# Fitting a minibinder to the glycine cleavage system H protein

How can a small protein grip a surface that mixes grease with negative charge? This site on the glycine cleavage system H protein sets valines and a phenylalanine among glutamates, largely on strands and loops. Burying nonpolar groups is generally favorable, but stripping water from a carboxylate is costly unless a polar partner takes its place.

Target sequence: MSLPESFSYSEDHEWIDAIADSAAGATVKVGITSVATDRLGEVVFAELPQVGDSVEAGETCGEVESTKSVSDLYSPVTGTVTAVNDAVHDDYSIINNDPFGDGWLFEVEVESVGKLLTADEYAEANGV

Starting binder, 64 residues: MSRAKFVYLMRLNTDWFEKNLRKLEESRDEEEREYALLLLAIAVRRLGKLIRRYREEQRRAGNQ

Here is the predicted structure of the unmutated complex.
């Protein structure tokens, strides 16, 4: 699975669907990468922030659990959560099957971004 | 975390628990039942973790 070039990526394997330099003031979707889902294995549960929650770049805001392990969810941006993908709770495997599309986790109205990588930088850092 | 958020997360986990318990009860496929048992064990661990987290946060906030 290729990394969308129009997305930006954190070192903690989260993405936003925008270029980092243009994200402040915008609303973005957040999810986890295929690198994360490959390492996790079959996702069976996700604890997500709720609409109205504040999230802070680089700090935990939830968890994703697989049959093998639990991974903390770190926000790639600072802002306010505006939506949560409720379809995930109907079928957590969508996170494995379409991590960059239908497997999005929540939306944020962005105040600022954390340290984010381009697709090329993220791919190089993770050998993909 | 607020009481409302705690209750929401507890309900999310207990709904998931109930779905998997029903699968254990109803499925005729041994592999499906074994998988449901695994998911039930995970749900119990998550419920316990949520309760402990909430209790600790209430203690720190002085809502003993």
């Amino acid at each position: 699975m290729s990394l969308p070039e129009s997305f930006s990526y954190s070192e903690d394997h989260e993405w936003i669907d925008a270029i980092a330099d243009s994200a402040a003031g915008a609303t973005v979707k957040v999810g986890i990468t295929s690198v994360a889902t490959d390492r996790l294995g079959e996702v069976v549960f996700a604890e997500l922030p709720q609409v109205g929650d504040s999230v802070e770049a680089g700090e935990t805001c939830g968890e994703v659990e697989s049959t093998k392990s639990v991974s903390d969810l770190y926000s790639p941006v600072t802002g306010t959560v505006t939506a949560v993908n409720d379809a995930v709770h109907d079928d957590y495997s969508i996170i494995n099957n379409d991590p960059f599309g239908d497997g999005w986790l929540f939306e944020v109205e962005v105040e600022s971004v954390g340290k984010l990588l381009t697709a090329d930088e993220y791919a190089e850092a993770n050998g993909v | 975390m607020s009481r409302a958020k705690f209750v929401y997360l507890m309900r999310l986990n207990t709904d998931w628990f109930e779905k998997n318990l029903r699968k254990l009860e109803e499925s005729r496929d041994e592999e499906e039942r074994e998988y449901a048992l695994l998911l039930l064990a995970i749900a119990v661990r998550r419920l316990g973790k949520l309760i402990r987290r909430y209790r600790e946060e209430q203690r720190r906030a002085g809502n003993q």

The binder meets the site with two helices, and each candidate alters the best design so far. All structures and effects on binding here are a model's estimates, not measurements.

## Arg53His

Carrying Arg53His, the binder is predicted to attach about as firmly as before. Arg53, on the second helix, forms a salt bridge with target Glu47, whereas the shorter histidine finds no lasting partner. The bridge seems dispensable, perhaps because binder Arg46 also pairs with Glu47. The change is not kept.

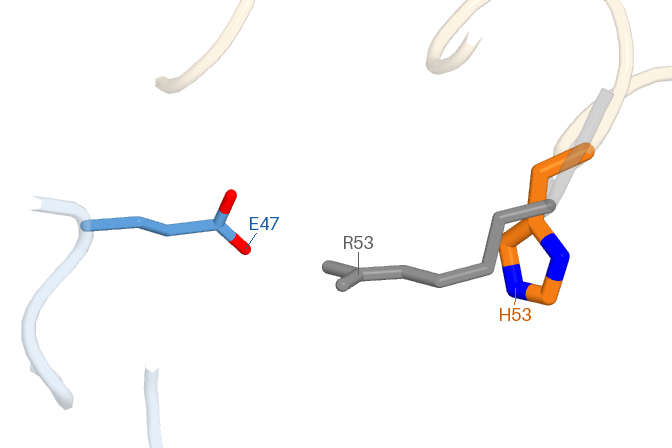
Arg53His beside target Glu47, with the old side chain gray, the new one orange and target residues blue. The close-ups each come from a single predicted structure, whose polar contacts are dashed; only those that persist from model to model count as bonds in the text.

## Arg46Leu

The model says Arg46Leu greatly weakens the interface. From the second helix, Arg46 rests against target Phe45 and bridges to Glu47, Glu63 and Glu65. With leucine, no reliable bound arrangement emerges, plausibly because that acidic cluster loses its counter-charge. Arginine stays.

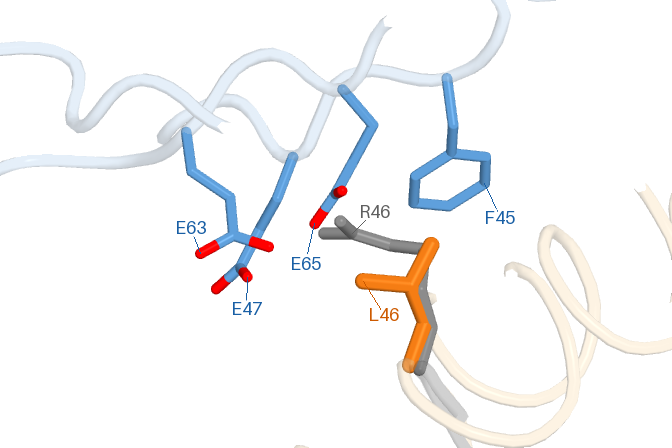
Arg46Leu with target Phe45, Glu47, Glu63 and Glu65.

## Leu12Lys

For the Leu12Lys variant, predicted affinity declines. Leu12, on the first helix, lies against the rings of target Phe45 and His89. The lysine version cannot be placed with confidence, suggesting that this spot resists a charge even on an acidic target. The starting design stands.

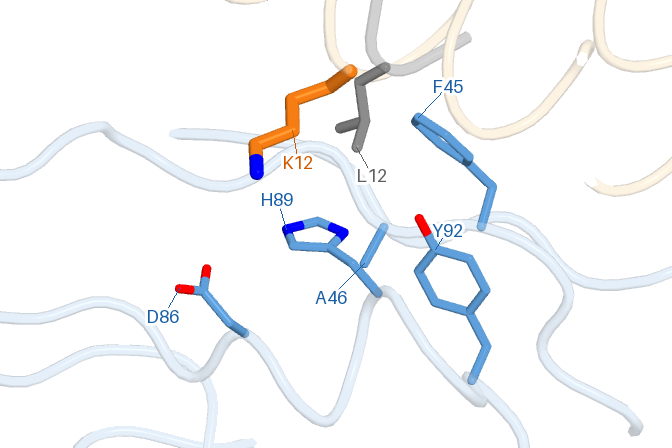
Leu12Lys with target Phe45, Ala46, Asp86, His89 and Tyr92.

## Tyr8Gly

With Tyr8Gly, the binder is expected to hold on about equally well. The first helix loses the tyrosine's contact with target Gln50, and binder Leu9 leaves Glu47. These contacts apparently add little in this design, but removing them brings no gain, so Tyr8 remains.

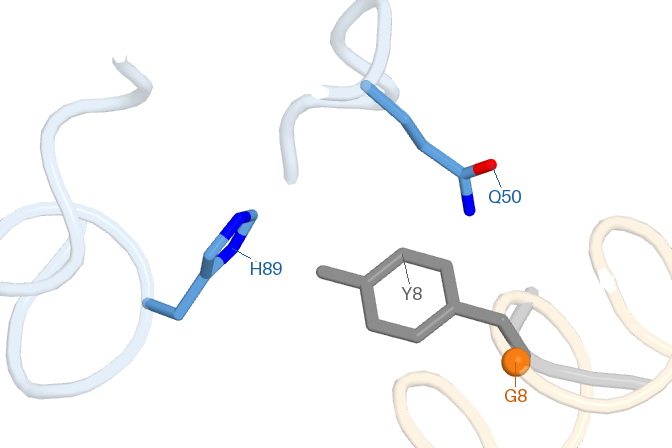
Tyr8Gly near target Gln50 and His89.

## Leu12Tyr/Trp16Val

In the model, Leu12Tyr/Trp16Val severely weakens the interface. Leu12 and Trp16, a helical turn apart, together cover target Val44, Phe45 and His89. Enlarging one while shrinking the other leaves the binder's position uncertain, and this candidate alone cannot apportion the blame. Both changes are dropped.

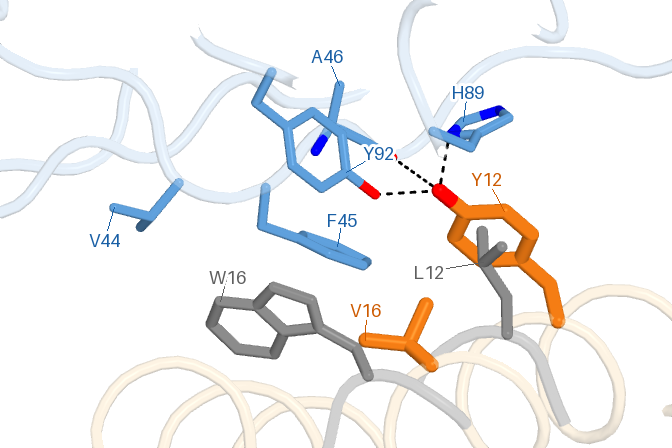
Leu12Tyr/Trp16Val with target Val44, Phe45, Ala46, His89 and Tyr92.

## Trp16Phe

For Trp16Phe, computed affinity improves. Phenylalanine preserves tryptophan's contacts with target Val44 and Phe45 and also reaches Tyr92, while binder Lys19 gains a salt bridge to Asp90. The smaller ring may settle more easily on this nonpolar patch. This becomes the best design so far.

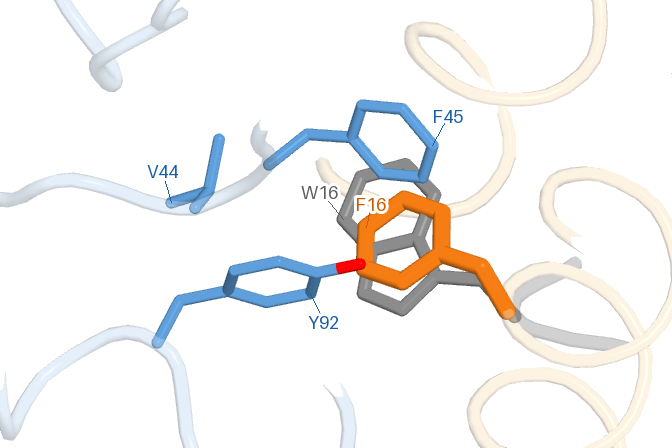
Trp16Phe with target Val44, Phe45 and Tyr92.

## Leu12Tyr

Carrying Leu12Tyr, the binder is predicted to attach far less firmly. Leucine's fit against target Phe45 and His89 gives way to an uncertain complex, even with an aromatic residue at binder position 16. Tyrosine is probably too bulky or too polar here, and it is discarded.

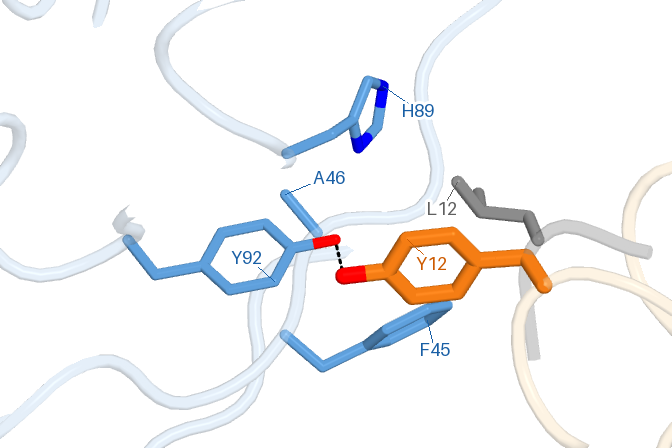
Leu12Tyr with target Phe45, Ala46, His89 and Tyr92.

## Lys5Thr

The model says Lys5Thr weakens the interface. Early in the first helix, Lys5 pairs with target Asp53, while the short, neutral threonine only grazes Gln50. The bridge from binder Lys19 to Asp90 also disappears. Reach and positive charge both seem useful here, and Lys5 is retained.

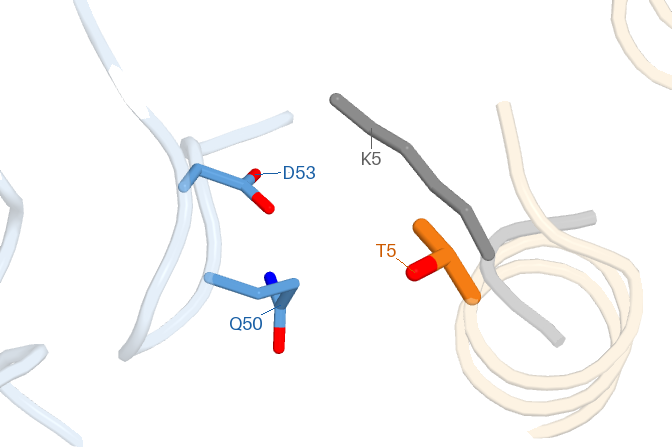
Lys5Thr near target Gln50 and Asp53.

## Leu12Pro

For the Leu12Pro variant, predicted affinity rises. Proline touches target Phe45 and His89 just as leucine does, but the neighboring contacts shift. Binder Tyr8 now lies against Pro49 and hydrogen-bonds to its backbone, and Lys5 meets Gln50, while Phe16 leaves Tyr92 and Lys19 loses its Asp90 salt bridge.

Proline usually disturbs helices, yet its compact ring or a small bend may bring this one closer to the target loop. Pro12 is carried forward with Phe16.

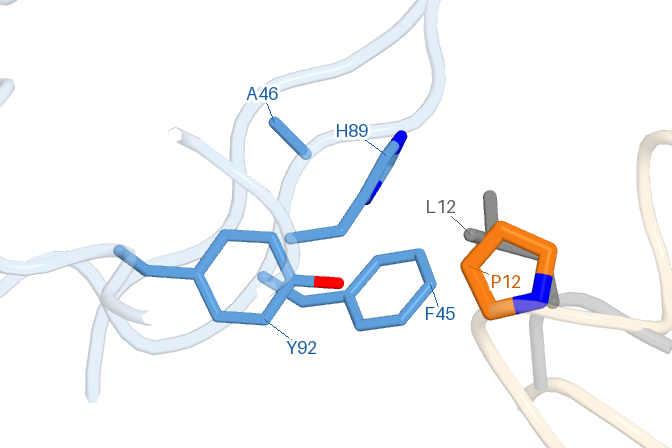
Leu12Pro with target Phe45, Ala46, His89 and Tyr92.

## Tyr8Ala

With Tyr8Ala, the binder is expected to hold on much less firmly. Alanine loses the hydrogen bond and packing at target Pro49 and only brushes Gln50, which binder Lys5 also leaves. New contacts from Leu9 to Gln50 and Phe16 to Tyr92 do not compensate.

Tyr8 is kept. Glycine is tolerated here in the starting design, so the tyrosine seems to matter once it engages Pro49: a residue's value can depend on its neighbors.

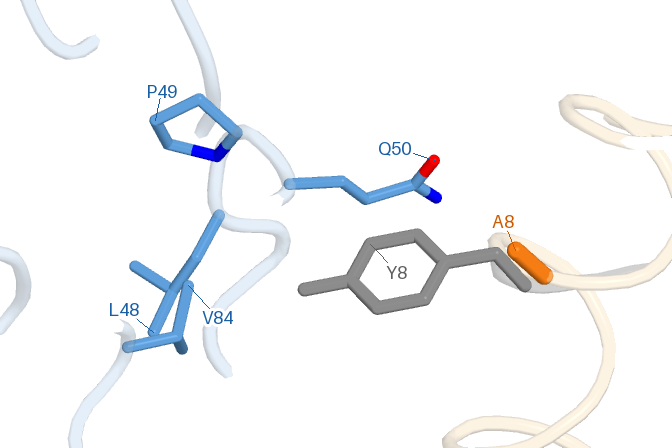
Tyr8Ala with target Leu48, Pro49, Gln50 and Val84.

## Leu9Lys

In the model, Leu9Lys sharply weakens the interface. Lysine replaces leucine's packing against target Glu47 with a salt bridge, and binder Lys5 trades packing on Gln50 for a hydrogen bond. However, Tyr8 loses its hold on Pro49, which may cost more than the new pairings repay. Leu9 stays.

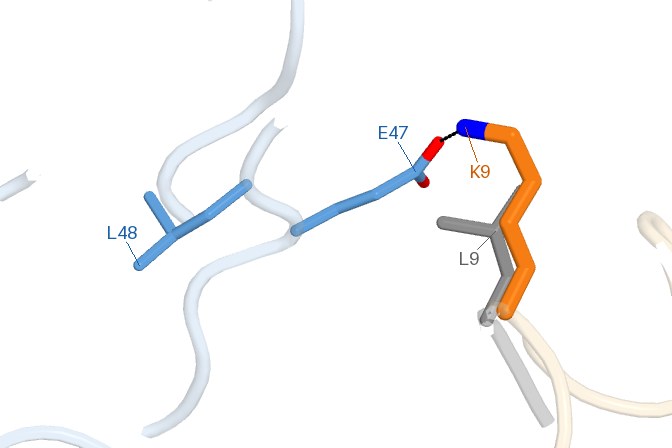
Leu9Lys with target Glu47 and Leu48.

## Lys19Leu/Arg46Lys

For Lys19Leu/Arg46Lys, computed affinity falls steeply, and no trustworthy bound structure results. Leucine cannot supply the side-chain hydrogen bond from binder Lys19 to the backbone of target His89. At position 46, lysine keeps the charge but lacks arginine's broad guanidinium group for spanning the glutamates. Either loss could be responsible, and neither change is adopted.

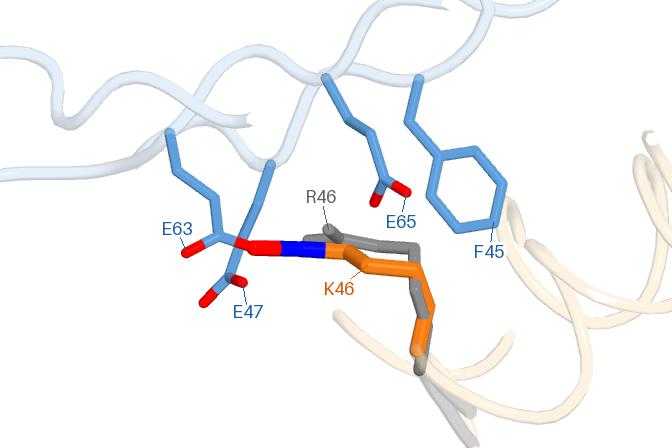
The Arg46Lys change with target Phe45, Glu47, Glu63 and Glu65.

## Leu47Ile/Lys49Arg

Carrying Leu47Ile/Lys49Arg, the binder is predicted to attach more firmly. On the second helix, position 47 has no persistent target contact before or after, and Arg49 keeps lysine's salt bridge to target Glu63. Arginine might pair more favorably, or isoleucine might adjust the binder's own packing, but the contacts do not explain the gain. Both changes join the best design so far.

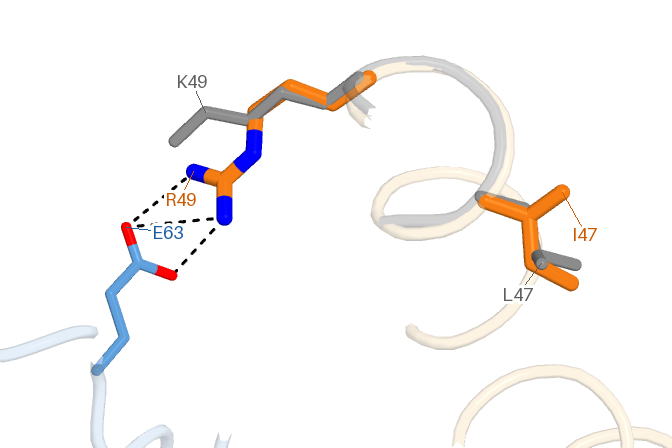
Leu47Ile/Lys49Arg with target Glu63.

## Leu39Phe

The model says Leu39Phe greatly weakens the interface. On the second helix, phenylalanine keeps leucine's contact with target Val44 and extends to Thr67, which binder Tyr35 no longer touches. The larger ring may crowd its neighbor aside, so Leu39 remains.

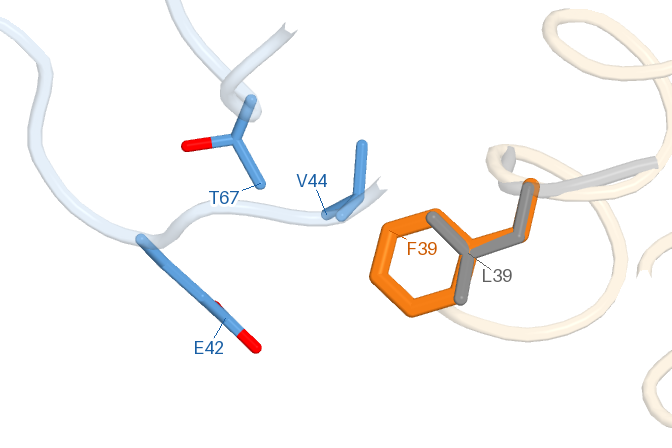
Leu39Phe with target Glu42, Val44 and Thr67.

## Pro12Leu

For the Pro12Leu reversion, predicted affinity drops sharply. Leucine still meets target Phe45 and His89, and binder Tyr35 and Leu38 gain packing against Glu42 and Thr67, respectively. Yet Tyr8 lets go of Pro49, supporting the idea that proline helps by positioning the tyrosine. Pro12 is retained.

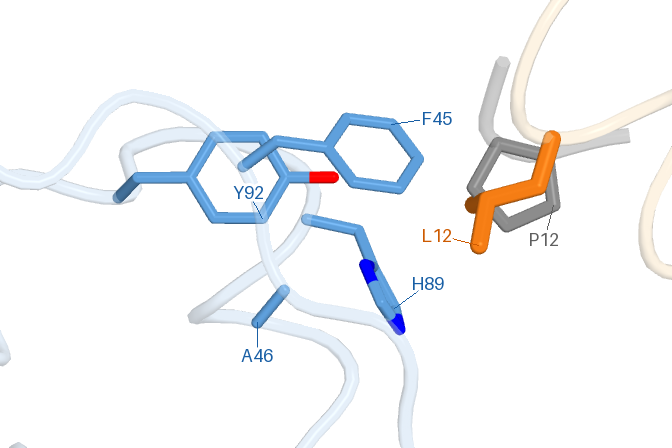
Pro12Leu with target Phe45, Ala46, His89 and Tyr92.

## Ile42Val/Arg46Tyr

With Ile42Val/Arg46Tyr, the binder is expected to hold on far less firmly, and its placement becomes uncertain. Binder Ile42 only skims target Val44 and Glu65, whereas neutral tyrosine cannot reproduce the salt bridges of Arg46. Losing arginine is the likelier cause, given Arg46Leu, though these changes are not separated. Neither is kept.

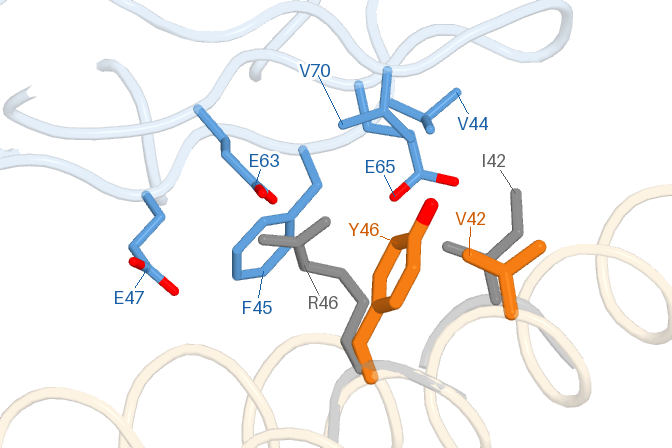
Ile42Val/Arg46Tyr laid onto the earlier design's pose, with target Val44, Phe45, Glu47, Glu63, Glu65 and Val70.

## The resulting design

The best design overall carries Leu12Pro/Trp16Phe/Leu47Ile/Lys49Arg. It is predicted to bind far better than the starting design, and its interface is modelled with confidence.

Final sequence: MSRAKFVYLMRPNTDFFEKNLRKLEESRDEEEREYALLLLAIAVRRIGRLIRRYREEQRRAGNQ

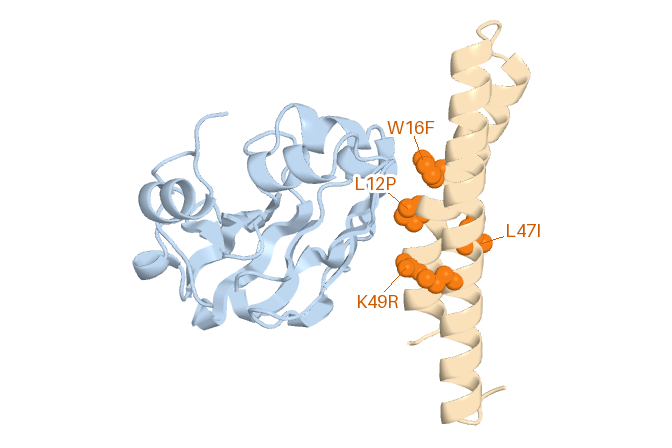
The whole final complex, with the target pale blue, the binder pale orange and side chains that differ from the start as orange spheres.

## What this target wants from a binder

The predictions favor closely fitted nonpolar side chains over target Val44, Phe45 and His89: proline at binder position 12, phenylalanine at 16 and leucine at 39. Alongside Pro12, they favor tyrosine at 8 to grip the target's Pro49 loop, with leucine beside it at 9.

Around this patch, they favor long, positive side chains. Binder Arg46 faces Glu47, Glu63 and Glu65, and every candidate replacing it fares far worse. Lys5 pairs with Asp53, Arg45 with Glu65 and Arg49 with Glu63, although Arg45 is never varied and the evidence for Arg49 is shared with Ile47. The bridge from Arg53 appears optional.

The predictions argue against lysine at binder positions 9 or 12, aromatic bulk at 12 or 39, and a short, neutral residue at 5. Above all, they caution against adding a contact, even a salt bridge, that dislodges a well-placed neighbor.